**Redesigning a nanobody against the transcriptional regulator MntR, step by step**

The target is the transcriptional regulator MntR from Akkermansiaceae, and the binder is a nanobody of 112 residues. Residue numbers simply run along each chain as shown, not by an antibody numbering scheme.

Target sequence: MSTPFTRLSRSAEDYLEAIGHLCRESGKAQVSDVAAMLNVKKPSVTAAVHQLAEEGLITYRRYAPIELTERGKQYADRVIQSHRILQRFLVEIAGLTPERAEIAACSMEHILTFEEIDDMGARLEQQS

Starting nanobody: EVQLVESGGGLVQAGGSLRLSCVASGIAVYLEVLAWYRQPPGNERDWVATIYSRMIGYADSVKGRFTVSRDNAKNTLYLQMNSLEPEDTATYYCWDRMNKIWGQGTLVTVSS

Predicted starting complex, target first:
Amino acid sequence: MSTPFTRLSRSAEDYLEAIGHLCRESGKAQVSDVAAMLNVKKPSVTAAVHQLAEEGLITYRRYAPIELTERGKQYADRVIQSHRILQRFLVEIAGLTPERAEIAACSMEHILTFEEIDDMGARLEQQS
Amino acid sequence: EVQLVESGGGLVQAGGSLRLSCVASGIAVYLEVLAWYRQPPGNERDWVATIYSRMIGYADSVKGRFTVSRDNAKNTLYLQMNSLEPEDTATYYCWDRMNKIWGQGTLVTVSS
């Protein structure tokens, strides 16, 4: 059984996705890497990192890499999964190009609940 | 089945450019978390770059010189490598994180 997540702000989710991405691929997430990935300035990253740490999603110490907590890993995976479901739904059902679906999914994923997106995913599997 | 096939490797002089391709089958590249890794001779695979949705990340050693992109119509991931250095010599692999599939690799040799 999955634990329900209260949706964070759009920007907080983007930061968490970037951190999760860097941790999995490079083994570490540095503030400078997150800043580059999201095309934002380092102070903005630092502020977001402190907020995410307060939410129990990451751990952060000055001069050390950012690390995901177990809850943070689960949340990041949930957001990534939801984005993927929306992209697939928009292309396969709504007939959008992959390029249009990418833009639309980024907006929709913050409007719909995780549960609603899961239901969209279930409908995709029924079409198979 | 999911397959990733890299191409475009070769011998190039320092300061030169190459574009690597990774053609995918069995998946749609626009849905995936795709990455380039490289394995220098006698070393471990090192992360180079990742693309997911509109997010792109690069290792410090390649920032400003390498660009990752994809062509959804051709179902292909690209790595444009500019200002190549001898230290970039490696076998380059594409990686699909969701399916945990590696390509076979393409060798890039940068001579001084």

The structures and the changes in binding described here were all computed; none was measured in the laboratory.

Step 1. The starting nanobody served as the first template, and the substitutions were R54W + I56V + R97L. In CDR2, Arg54 lay against the target's Glu102, with a backbone hydrogen bond to it, and close to the like-charged Arg10; Ile56 made only marginal contact with the target's Met37. In CDR3, Arg97 paired with the target's Glu25 but crowded its Arg24. Our model suggests that R54W + I56V + R97L strongly hinders recognition of the target, so the template stayed as it was. No reliable placement emerged, so the new contacts cannot be read. Losing two positive charges near Glu102 and Glu25 may have contributed.

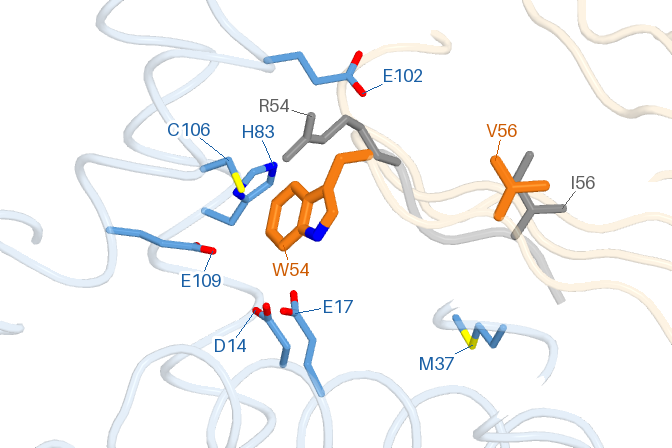
Close-up of R54W and I56V, with old side chains in gray, new ones in orange and target residues, including Asp14, Met37 and Glu102, in blue. Here and below, any dashes link polar atoms that lie close in one sampled model; the text goes by what most predictions agree on, which may be fewer bonds.

Step 2. The next substitutions were Y30S + L31F + R97N. In CDR1, Tyr30 packed on the target's Gln87, Val91 and Pro98, and Leu31 on its Arg84, Gln87 and Arg88; both also made backbone hydrogen bonds, to Gln87 and Arg84 respectively. Arg97 had the mixed surroundings described above. Binding by the Y30S + L31F + R97N variant was predicted to trail that of the template by a wide margin, and the template was kept. The modelled complex was too uncertain to interpret contact by contact. One plausible cost is the replacement of a large aromatic ring at position 30 with a small polar side chain.

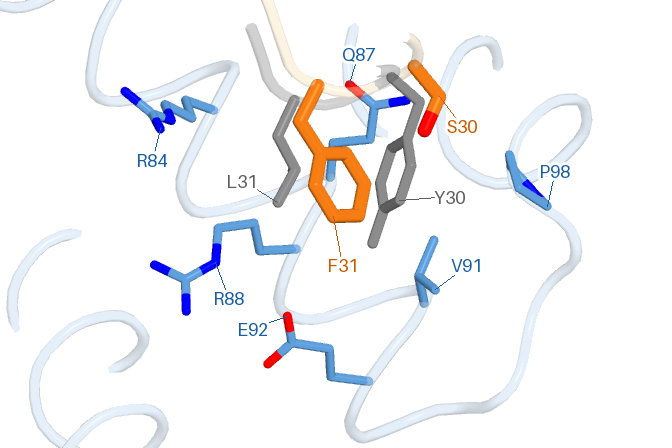
Close-up of Y30S and L31F beside the target's Arg84, Gln87, Val91 and Pro98.

Step 3. T50N + R97S changed one residue in CDR2 and one in CDR3. Thr50 rested against the target's Glu25, while Arg97 still combined its salt bridge to Glu25 with an uncomfortable closeness to Arg24. Once T50N + R97S was introduced, the binder was predicted to become a much tighter binder, and this variant became the new template. Asn50 now hydrogen-bonded to the target's His21, both side chain and backbone, and packed on His21 and Glu25. Ser97 only grazed Arg24 and Glu25. The gain probably reflects the added polar contacts, relief of the charge clash, or both; the pair was not separated here.

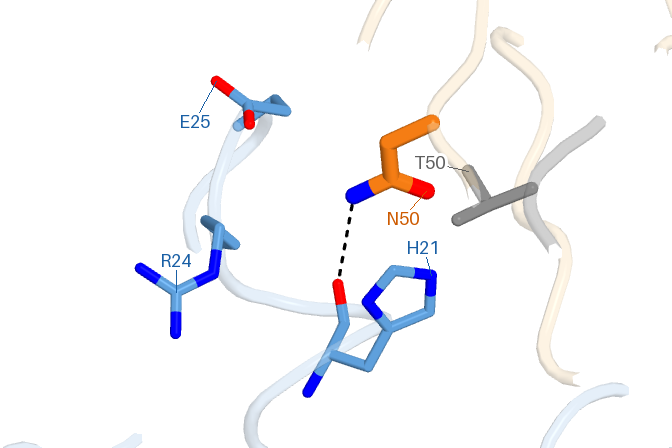
Close-up of T50N with the target's His21, Arg24 and Glu25.

Step 4. I51L + S97R came next. Ile51, in CDR2, made slight contact with the target's His21, and Ser97 touched Arg24 and Glu25 just as lightly. Our model suggests that I51L + S97R strongly hinders recognition of the target, and the template was retained. The binder's position could not be modelled with confidence. Arginine at 97 would bring back a positive charge near the target's Arg24, which may be part of the problem, though I51L could also have contributed.

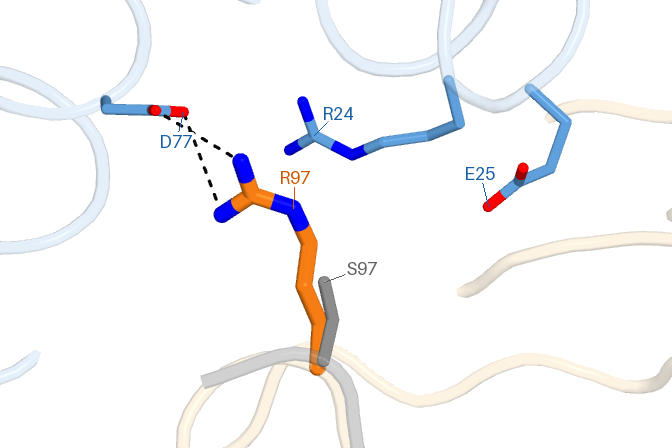
Close-up of S97R with the target's Arg24, Glu25 and Asp77.

Step 5. Y30F + S97A removed a hydroxyl group from each of two binder residues. Tyr30 packed on the target's Gln87, Val91 and Pro98; Ser97 lightly touched Arg24 and Glu25. Binding by the Y30F + S97A variant was predicted to fall far behind that of the template, which therefore stood. Phe30 kept all three of the tyrosine's packing partners, and Ala97 packed on Arg24, while the binder's Met55 lost its packing on the target's His21. These modest changes do not explain so large a predicted loss.

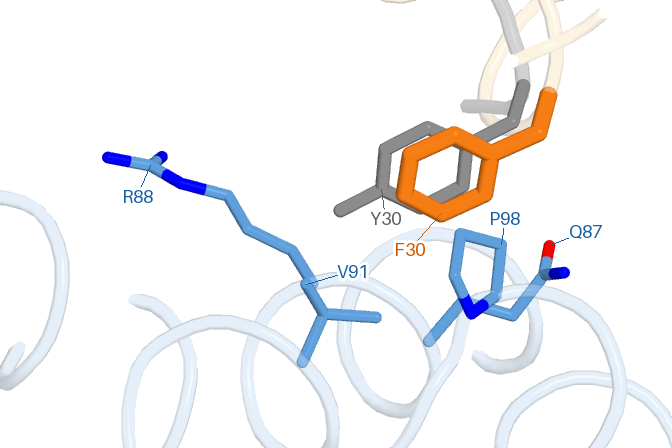
Close-up of Y30F with the target's Gln87, Arg88, Val91 and Pro98.

Step 6. Y30M + M98Q altered CDR1 and CDR3. Tyr30 had the same three packing partners, and Met98 lay against the target's Gln81 and Arg84. Once Y30M + M98Q was introduced, the binder was predicted to become a much weaker binder, and the template did not change. No trustworthy arrangement was found for the variant. The swaps replaced an aromatic side chain with a flexible one and a hydrophobic side chain with a polar one; either might have cost packing.

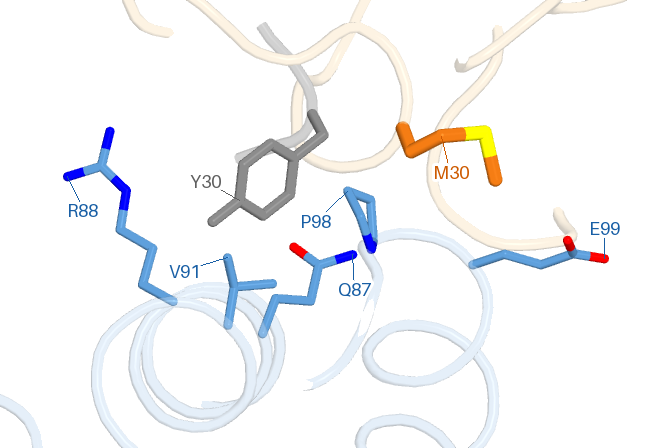
Close-up of Y30M with the target's Gln87, Val91, Pro98 and Glu99.

Step 7. E32P + V33F + Y52N changed two CDR1 residues and one in CDR2. Glu32 formed a salt bridge with the target's Arg84, and Val33 packed on Arg24. Tyr52 hydrogen-bonded to Glu17 and packed on Glu17, His21, Ile80 and His83. Our model suggests that E32P + V33F + Y52N strongly hinders recognition of the target; the template carried on. The new contacts remain unclear because the pose was unreliable. Proline cannot supply the negative charge that faced Arg84, a likely but unisolated cost.

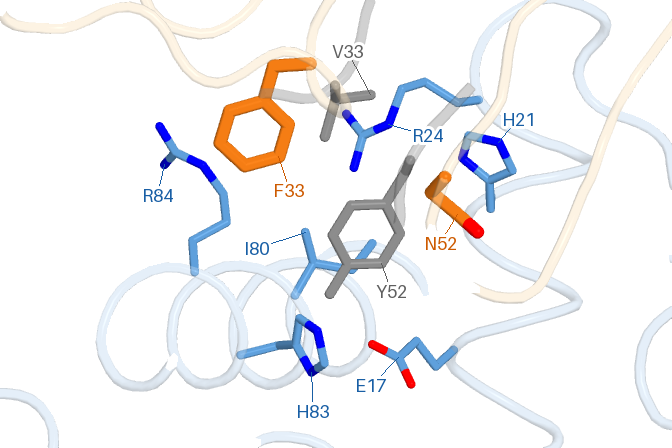
Close-up of V33F and Y52N, laid onto the earlier design's pose, with the target's Glu17, His21, Arg24 and His83.

Step 8. V33T + N50T + S97E followed. Val33 packed on the target's Arg24, Asn50 hydrogen-bonded to His21 and packed on His21 and Glu25, and Ser97 brushed Arg24 and Glu25. Binding by the V33T + N50T + S97E variant was predicted to be far poorer than that of the template, which was kept. Thr33 packed on His21, while Thr50 kept only its packing on Glu25. Glu97 gained a salt bridge with Arg24 but sat near the like-charged Glu25. The lost polar contacts at His21 probably mattered, though three changes came together.

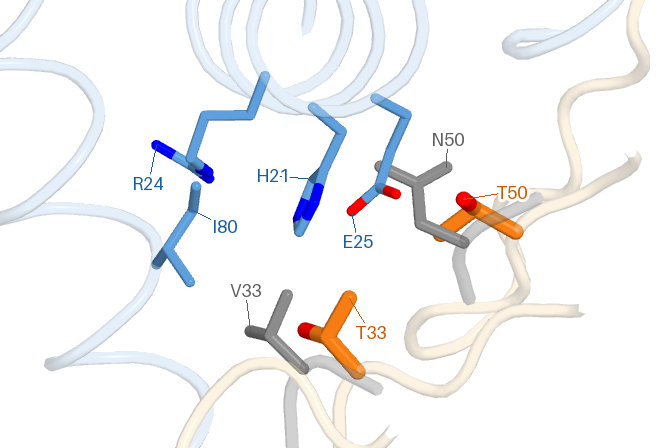
Close-up of V33T and N50T with the target's His21, Arg24, Glu25 and Ile80.

Step 9. Y30M + N50A + Y52A trimmed or replaced three contact residues. Tyr30 packed on the target's Gln87, Val91 and Pro98; Asn50 was hydrogen-bonded to His21; Tyr52 was hydrogen-bonded to Glu17 and packed against its helical neighbours His21, Ile80 and His83. Once Y30M + N50A + Y52A was introduced, the binder was predicted to become a far weaker binder, so the template remained. The model gave no dependable view of the altered interface. Alanine at 50 and 52 cannot make side-chain hydrogen bonds, which plausibly contributed.

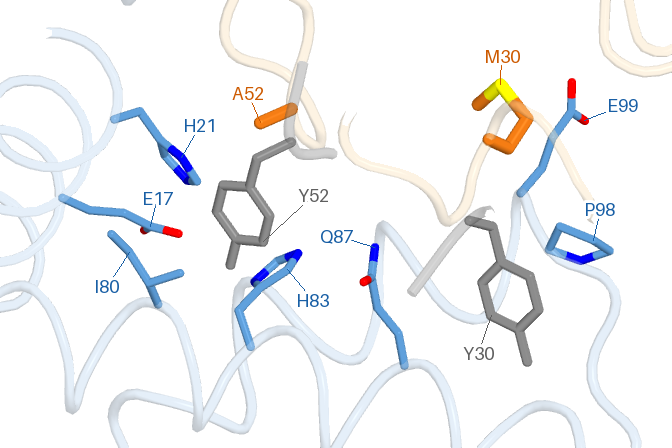
Close-up of Y30M and Y52A with the target's Glu17, His21, Gln87 and Pro98.

Step 10. N50T + M98F changed CDR2 and CDR3. Asn50 held its hydrogen bonds to the target's His21, and Met98 packed on Gln81 and Arg84. Our model suggests that N50T + M98F hinders recognition of the target, plainly though not drastically, and the template was not replaced. Thr50 packed only on Glu25; Phe98 packed on Ile80 and Arg84. Elsewhere, Tyr30 gained a backbone hydrogen bond to Gln87. Losing the contacts with His21 is a reasonable explanation, but M98F may share the blame.

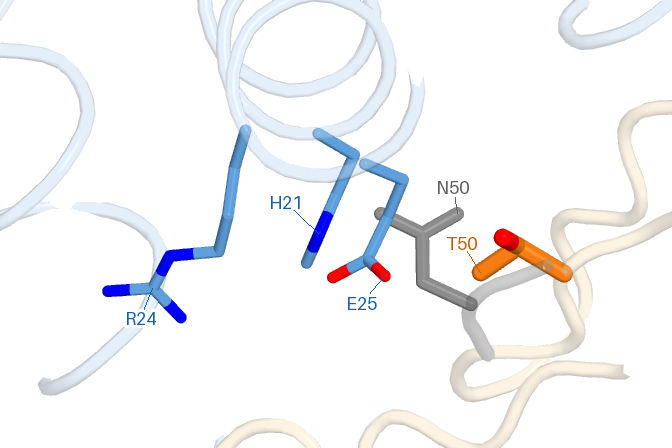
Close-up of N50T with the target's His21, Arg24 and Glu25.

Step 11. Y30W + I56L exchanged one aromatic residue for another and one aliphatic residue for another. Tyr30 packed on the target's Gln87, Val91 and Pro98, while Ile56 had slight contact with His21 and Met37. Binding by the Y30W + I56L variant was predicted to resemble that of the template, which was kept. Trp30 retained all three packing partners and added a backbone hydrogen bond to Gln87; Leu56 still made only marginal contacts. Preserved size and hydrophobic character probably account for the similar result.

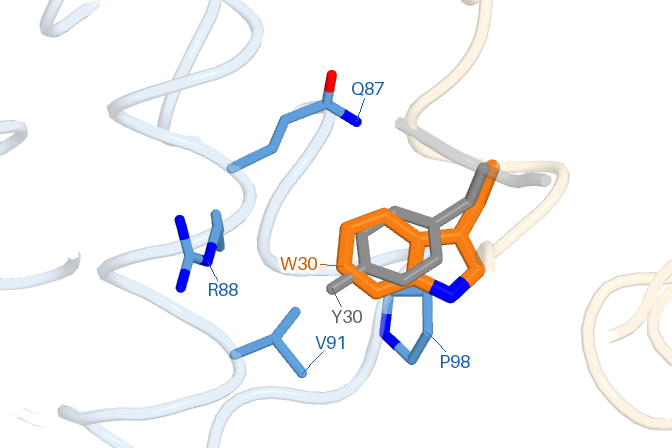
Close-up of Y30W with the target's Gln87, Arg88, Val91 and Pro98.

Step 12. E32D + I51S was tried next. Glu32 formed its salt bridge with the target's Arg84, and Ile51 lightly touched His21. Once E32D + I51S was introduced, the binder was predicted to become a much weaker binder, and the template was left unchanged. The contacts of the variant could not be assigned reliably. Aspartate keeps the charge but is shorter, so it may reach Arg84 less well; replacing a hydrophobic residue at 51 with a polar one may also have hurt.

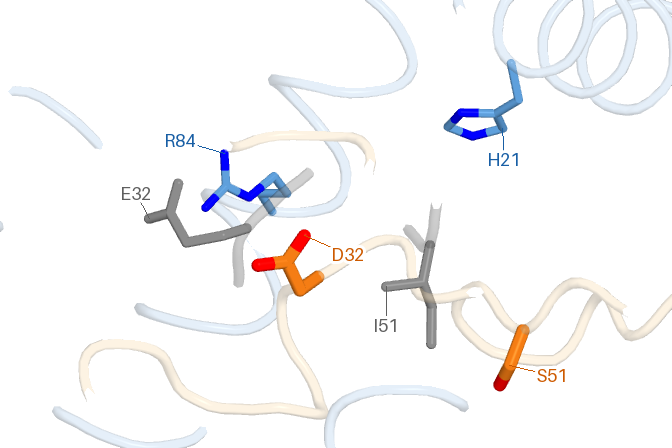
Close-up of E32D and I51S with the target's His21 and Arg84.

Step 13. L31R + Y52Q + S97R placed changes in all three CDRs. Leu31 packed on the target's Gln87 and Arg88 and made a backbone hydrogen bond to Arg84. Tyr52 was engaged with Glu17, His21, Ile80 and His83, and Ser97 lightly with Arg24 and Glu25. Our model suggests that L31R + Y52Q + S97R strongly hinders recognition of the target, and the template held. No firm pose was available. Two added arginines would face a region already containing the target's Arg24, Arg84 and Arg88, so repulsion is a likely factor.

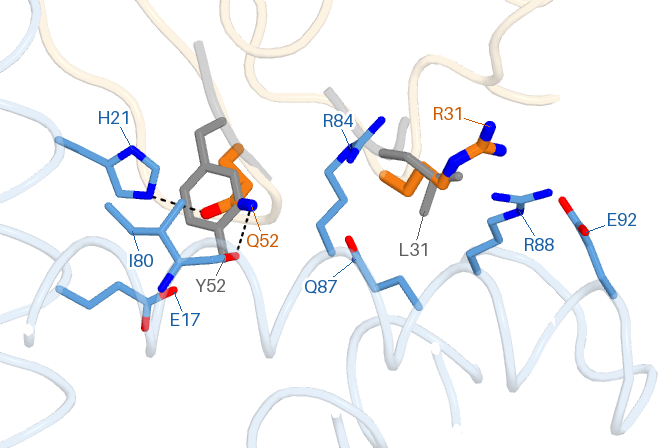
Close-up of L31R and Y52Q with the target's Glu17, His21, Arg84 and Arg88.

Step 14. Y30R + S97R introduced two positive charges. Tyr30 packed on the target's Gln87, Val91 and Pro98; Ser97 touched Arg24 and Glu25 only lightly. Binding by the Y30R + S97R variant was predicted to trail that of the template by a large margin, so the template persisted. Arg30 hydrogen-bonded to Gln87 but lost the packing. Arg97 formed a salt bridge with Glu25, yet lay close to the like-charged Arg24. The loss of aromatic packing and the charge repulsion both fit the result, and neither was isolated.

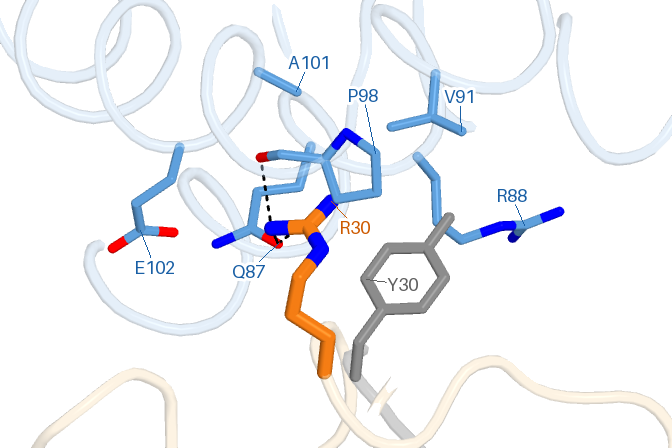
Close-up of Y30R with the target's Gln87, Arg88, Val91 and Pro98.

Step 15. S53P + S97E altered CDR2 and CDR3. Ser53 hydrogen-bonded to the target's Glu102, and Ser97 grazed Arg24 and Glu25. Once S53P + S97E was introduced, the binder was predicted to become a far weaker binder, and the template was retained. The whole binder shifted on the target. Pro53 packed on His83 without the earlier hydrogen bond, whereas Glu97 hydrogen-bonded to His21 and formed a salt bridge with Arg24. Those new contacts evidently did not compensate in the model, and the contacts alone do not say why.

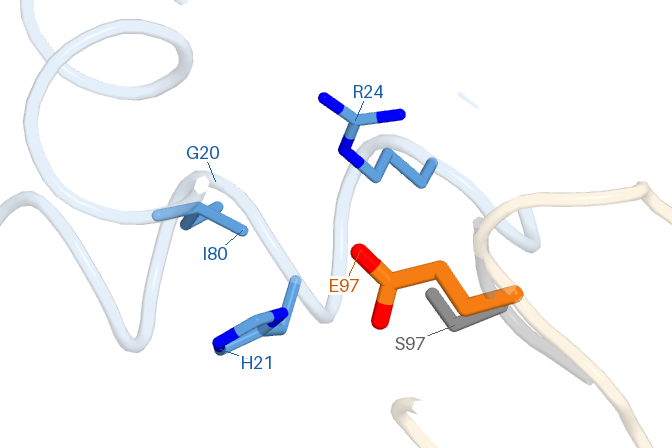
Close-up of S97E, with the old binder laid onto the new pose, beside the target's Gly20, His21, Arg24 and Ile80.

Step 16. L31Q + N50Y + S97E came next. Leu31 packed on the target's Gln87 and Arg88, Asn50 hydrogen-bonded to His21, and Ser97 sat lightly by Arg24 and Glu25. Our model suggests that L31Q + N50Y + S97E strongly hinders recognition of the target; the template was not updated. The predicted placement was too uncertain to identify new contacts. Tyrosine is much bulkier than asparagine and may not fit the space beside His21, but the other two changes could be equally responsible.

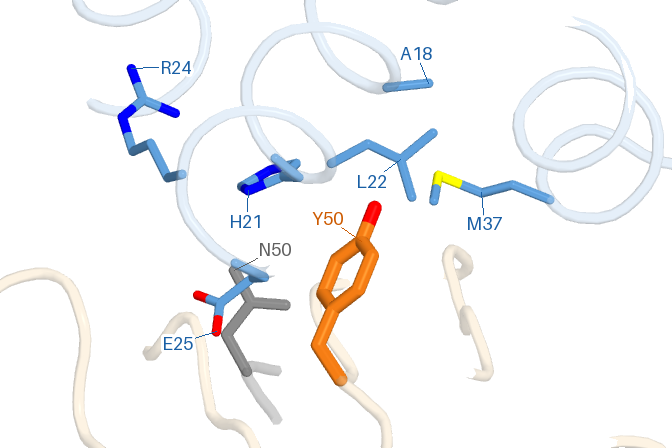
Close-up of N50Y with the target's His21, Leu22, Glu25 and Met37.

Step 17. N50T + Y52F changed two CDR2 residues. Asn50 hydrogen-bonded to the target's His21; Tyr52 hydrogen-bonded to Glu17 and packed on Glu17, His21, Ile80 and His83. Binding by the N50T + Y52F variant was predicted to trail that of the template by a clear but not extreme margin, and the template stayed in place. Thr50 had no steady contact with the target, and Phe52 kept only a slight one with Glu17. Both substitutions removed polar groups that had been in use, which probably explains the decline.

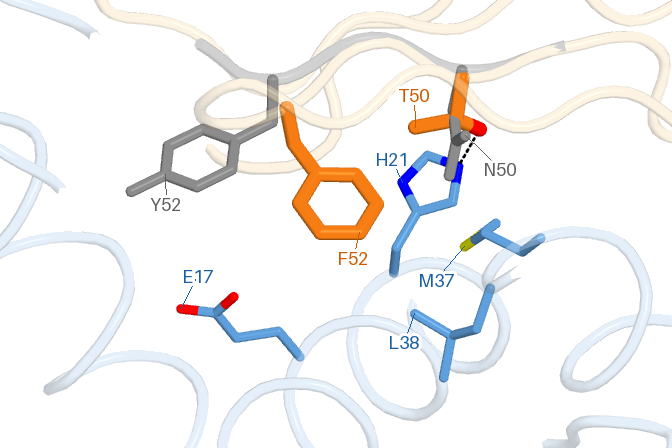
Close-up of N50T and Y52F, with the old binder laid onto the new pose, beside the target's Glu17, His21, Met37 and Leu38.

Step 18. Y52R + R54G + M55R rebuilt much of CDR2. Tyr52 had its contacts with the target's Glu17, His21, Ile80 and His83; Arg54 barely met Glu102; Met55 packed on Glu17, Ala18, His21 and Met37, with a backbone hydrogen bond to His21. Once Y52R + R54G + M55R was introduced, the binder was predicted to become a tighter binder, by a plain margin, and it replaced the template. The binder shifted, and Arg52 formed a salt bridge with Glu17 while packing on Glu17 and His21. Arg55 lay near the like-charged Arg10, an unlikely source of benefit. The new charge pairing at Glu17 probably helped, though the three changes were not separated.

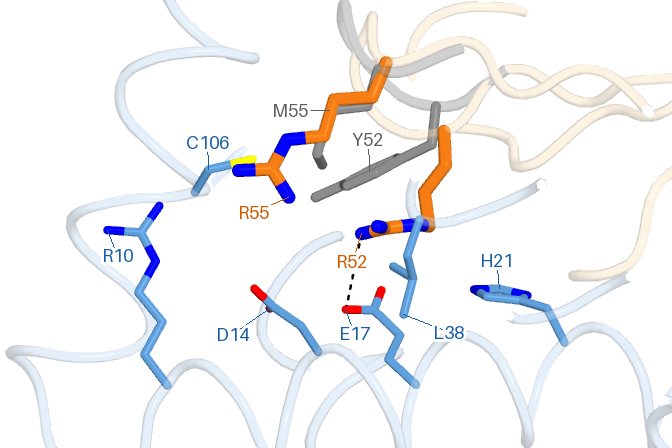
Close-up of Y52R and M55R, with the old binder laid onto the new pose, beside the target's Arg10, Asp14, Glu17 and His21.

The variant from step 18 was the best of the run, predicted to bind far better than the starting nanobody. It carries T50N, Y52R, R54G, M55R and R97S.

Final nanobody: EVQLVESGGGLVQAGGSLRLSCVASGIAVYLEVLAWYRQPPGNERDWVANIRSGRIGYADSVKGRFTVSRDNAKNTLYLQMNSLEPEDTATYYCWDSMNKIWGQGTLVTVSS

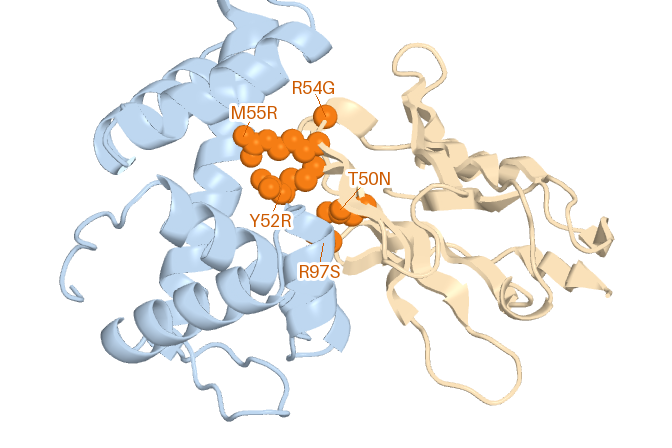
The whole final complex, with the target in pale blue, the binder in pale orange and the side chains that differ from the start shown as orange spheres.

What this target wants from a binder, as far as the predictions go, is a set of well-matched contacts along its helices. At position 30 they favor a large aromatic residue against Gln87, Val91 and Pro98: tyrosine and tryptophan served about equally, while serine, methionine and arginine appeared only in much weaker variants. Phenylalanine did too, but alongside S97A, so its own effect is unknown. Leucine at 31 and glutamate at 32, the latter paired with the target's Arg84, are best kept; every variant that changed either was predicted to be far weaker, always with other changes present.

In CDR2, the predictions favor asparagine at 50 over threonine, alanine or tyrosine. Its hydrogen bonds to His21 gave way to packing on Met37 in the final pose, so its role depends on how the binder sits. Position 52 suits a side chain that can engage Glu17: tyrosine did so by hydrogen bonding and arginine by a salt bridge, whereas asparagine, alanine, glutamine and phenylalanine all came with losses. Glycine at 54 and arginine at 55 were accepted in the best design, but their separate contributions are unknown.

In CDR3, a small polar serine at 97 is favored between Arg24 and Glu25. Arginine and glutamate there each meet a like charge, and both recurred in much weaker variants; leucine, asparagine and alanine fared no better in their combinations. Methionine at 98 also looks worth keeping. The main things to avoid are unmatched charge near Arg24 and Glu25, loss of aromatic packing at position 30, and loss of a partner for Glu17.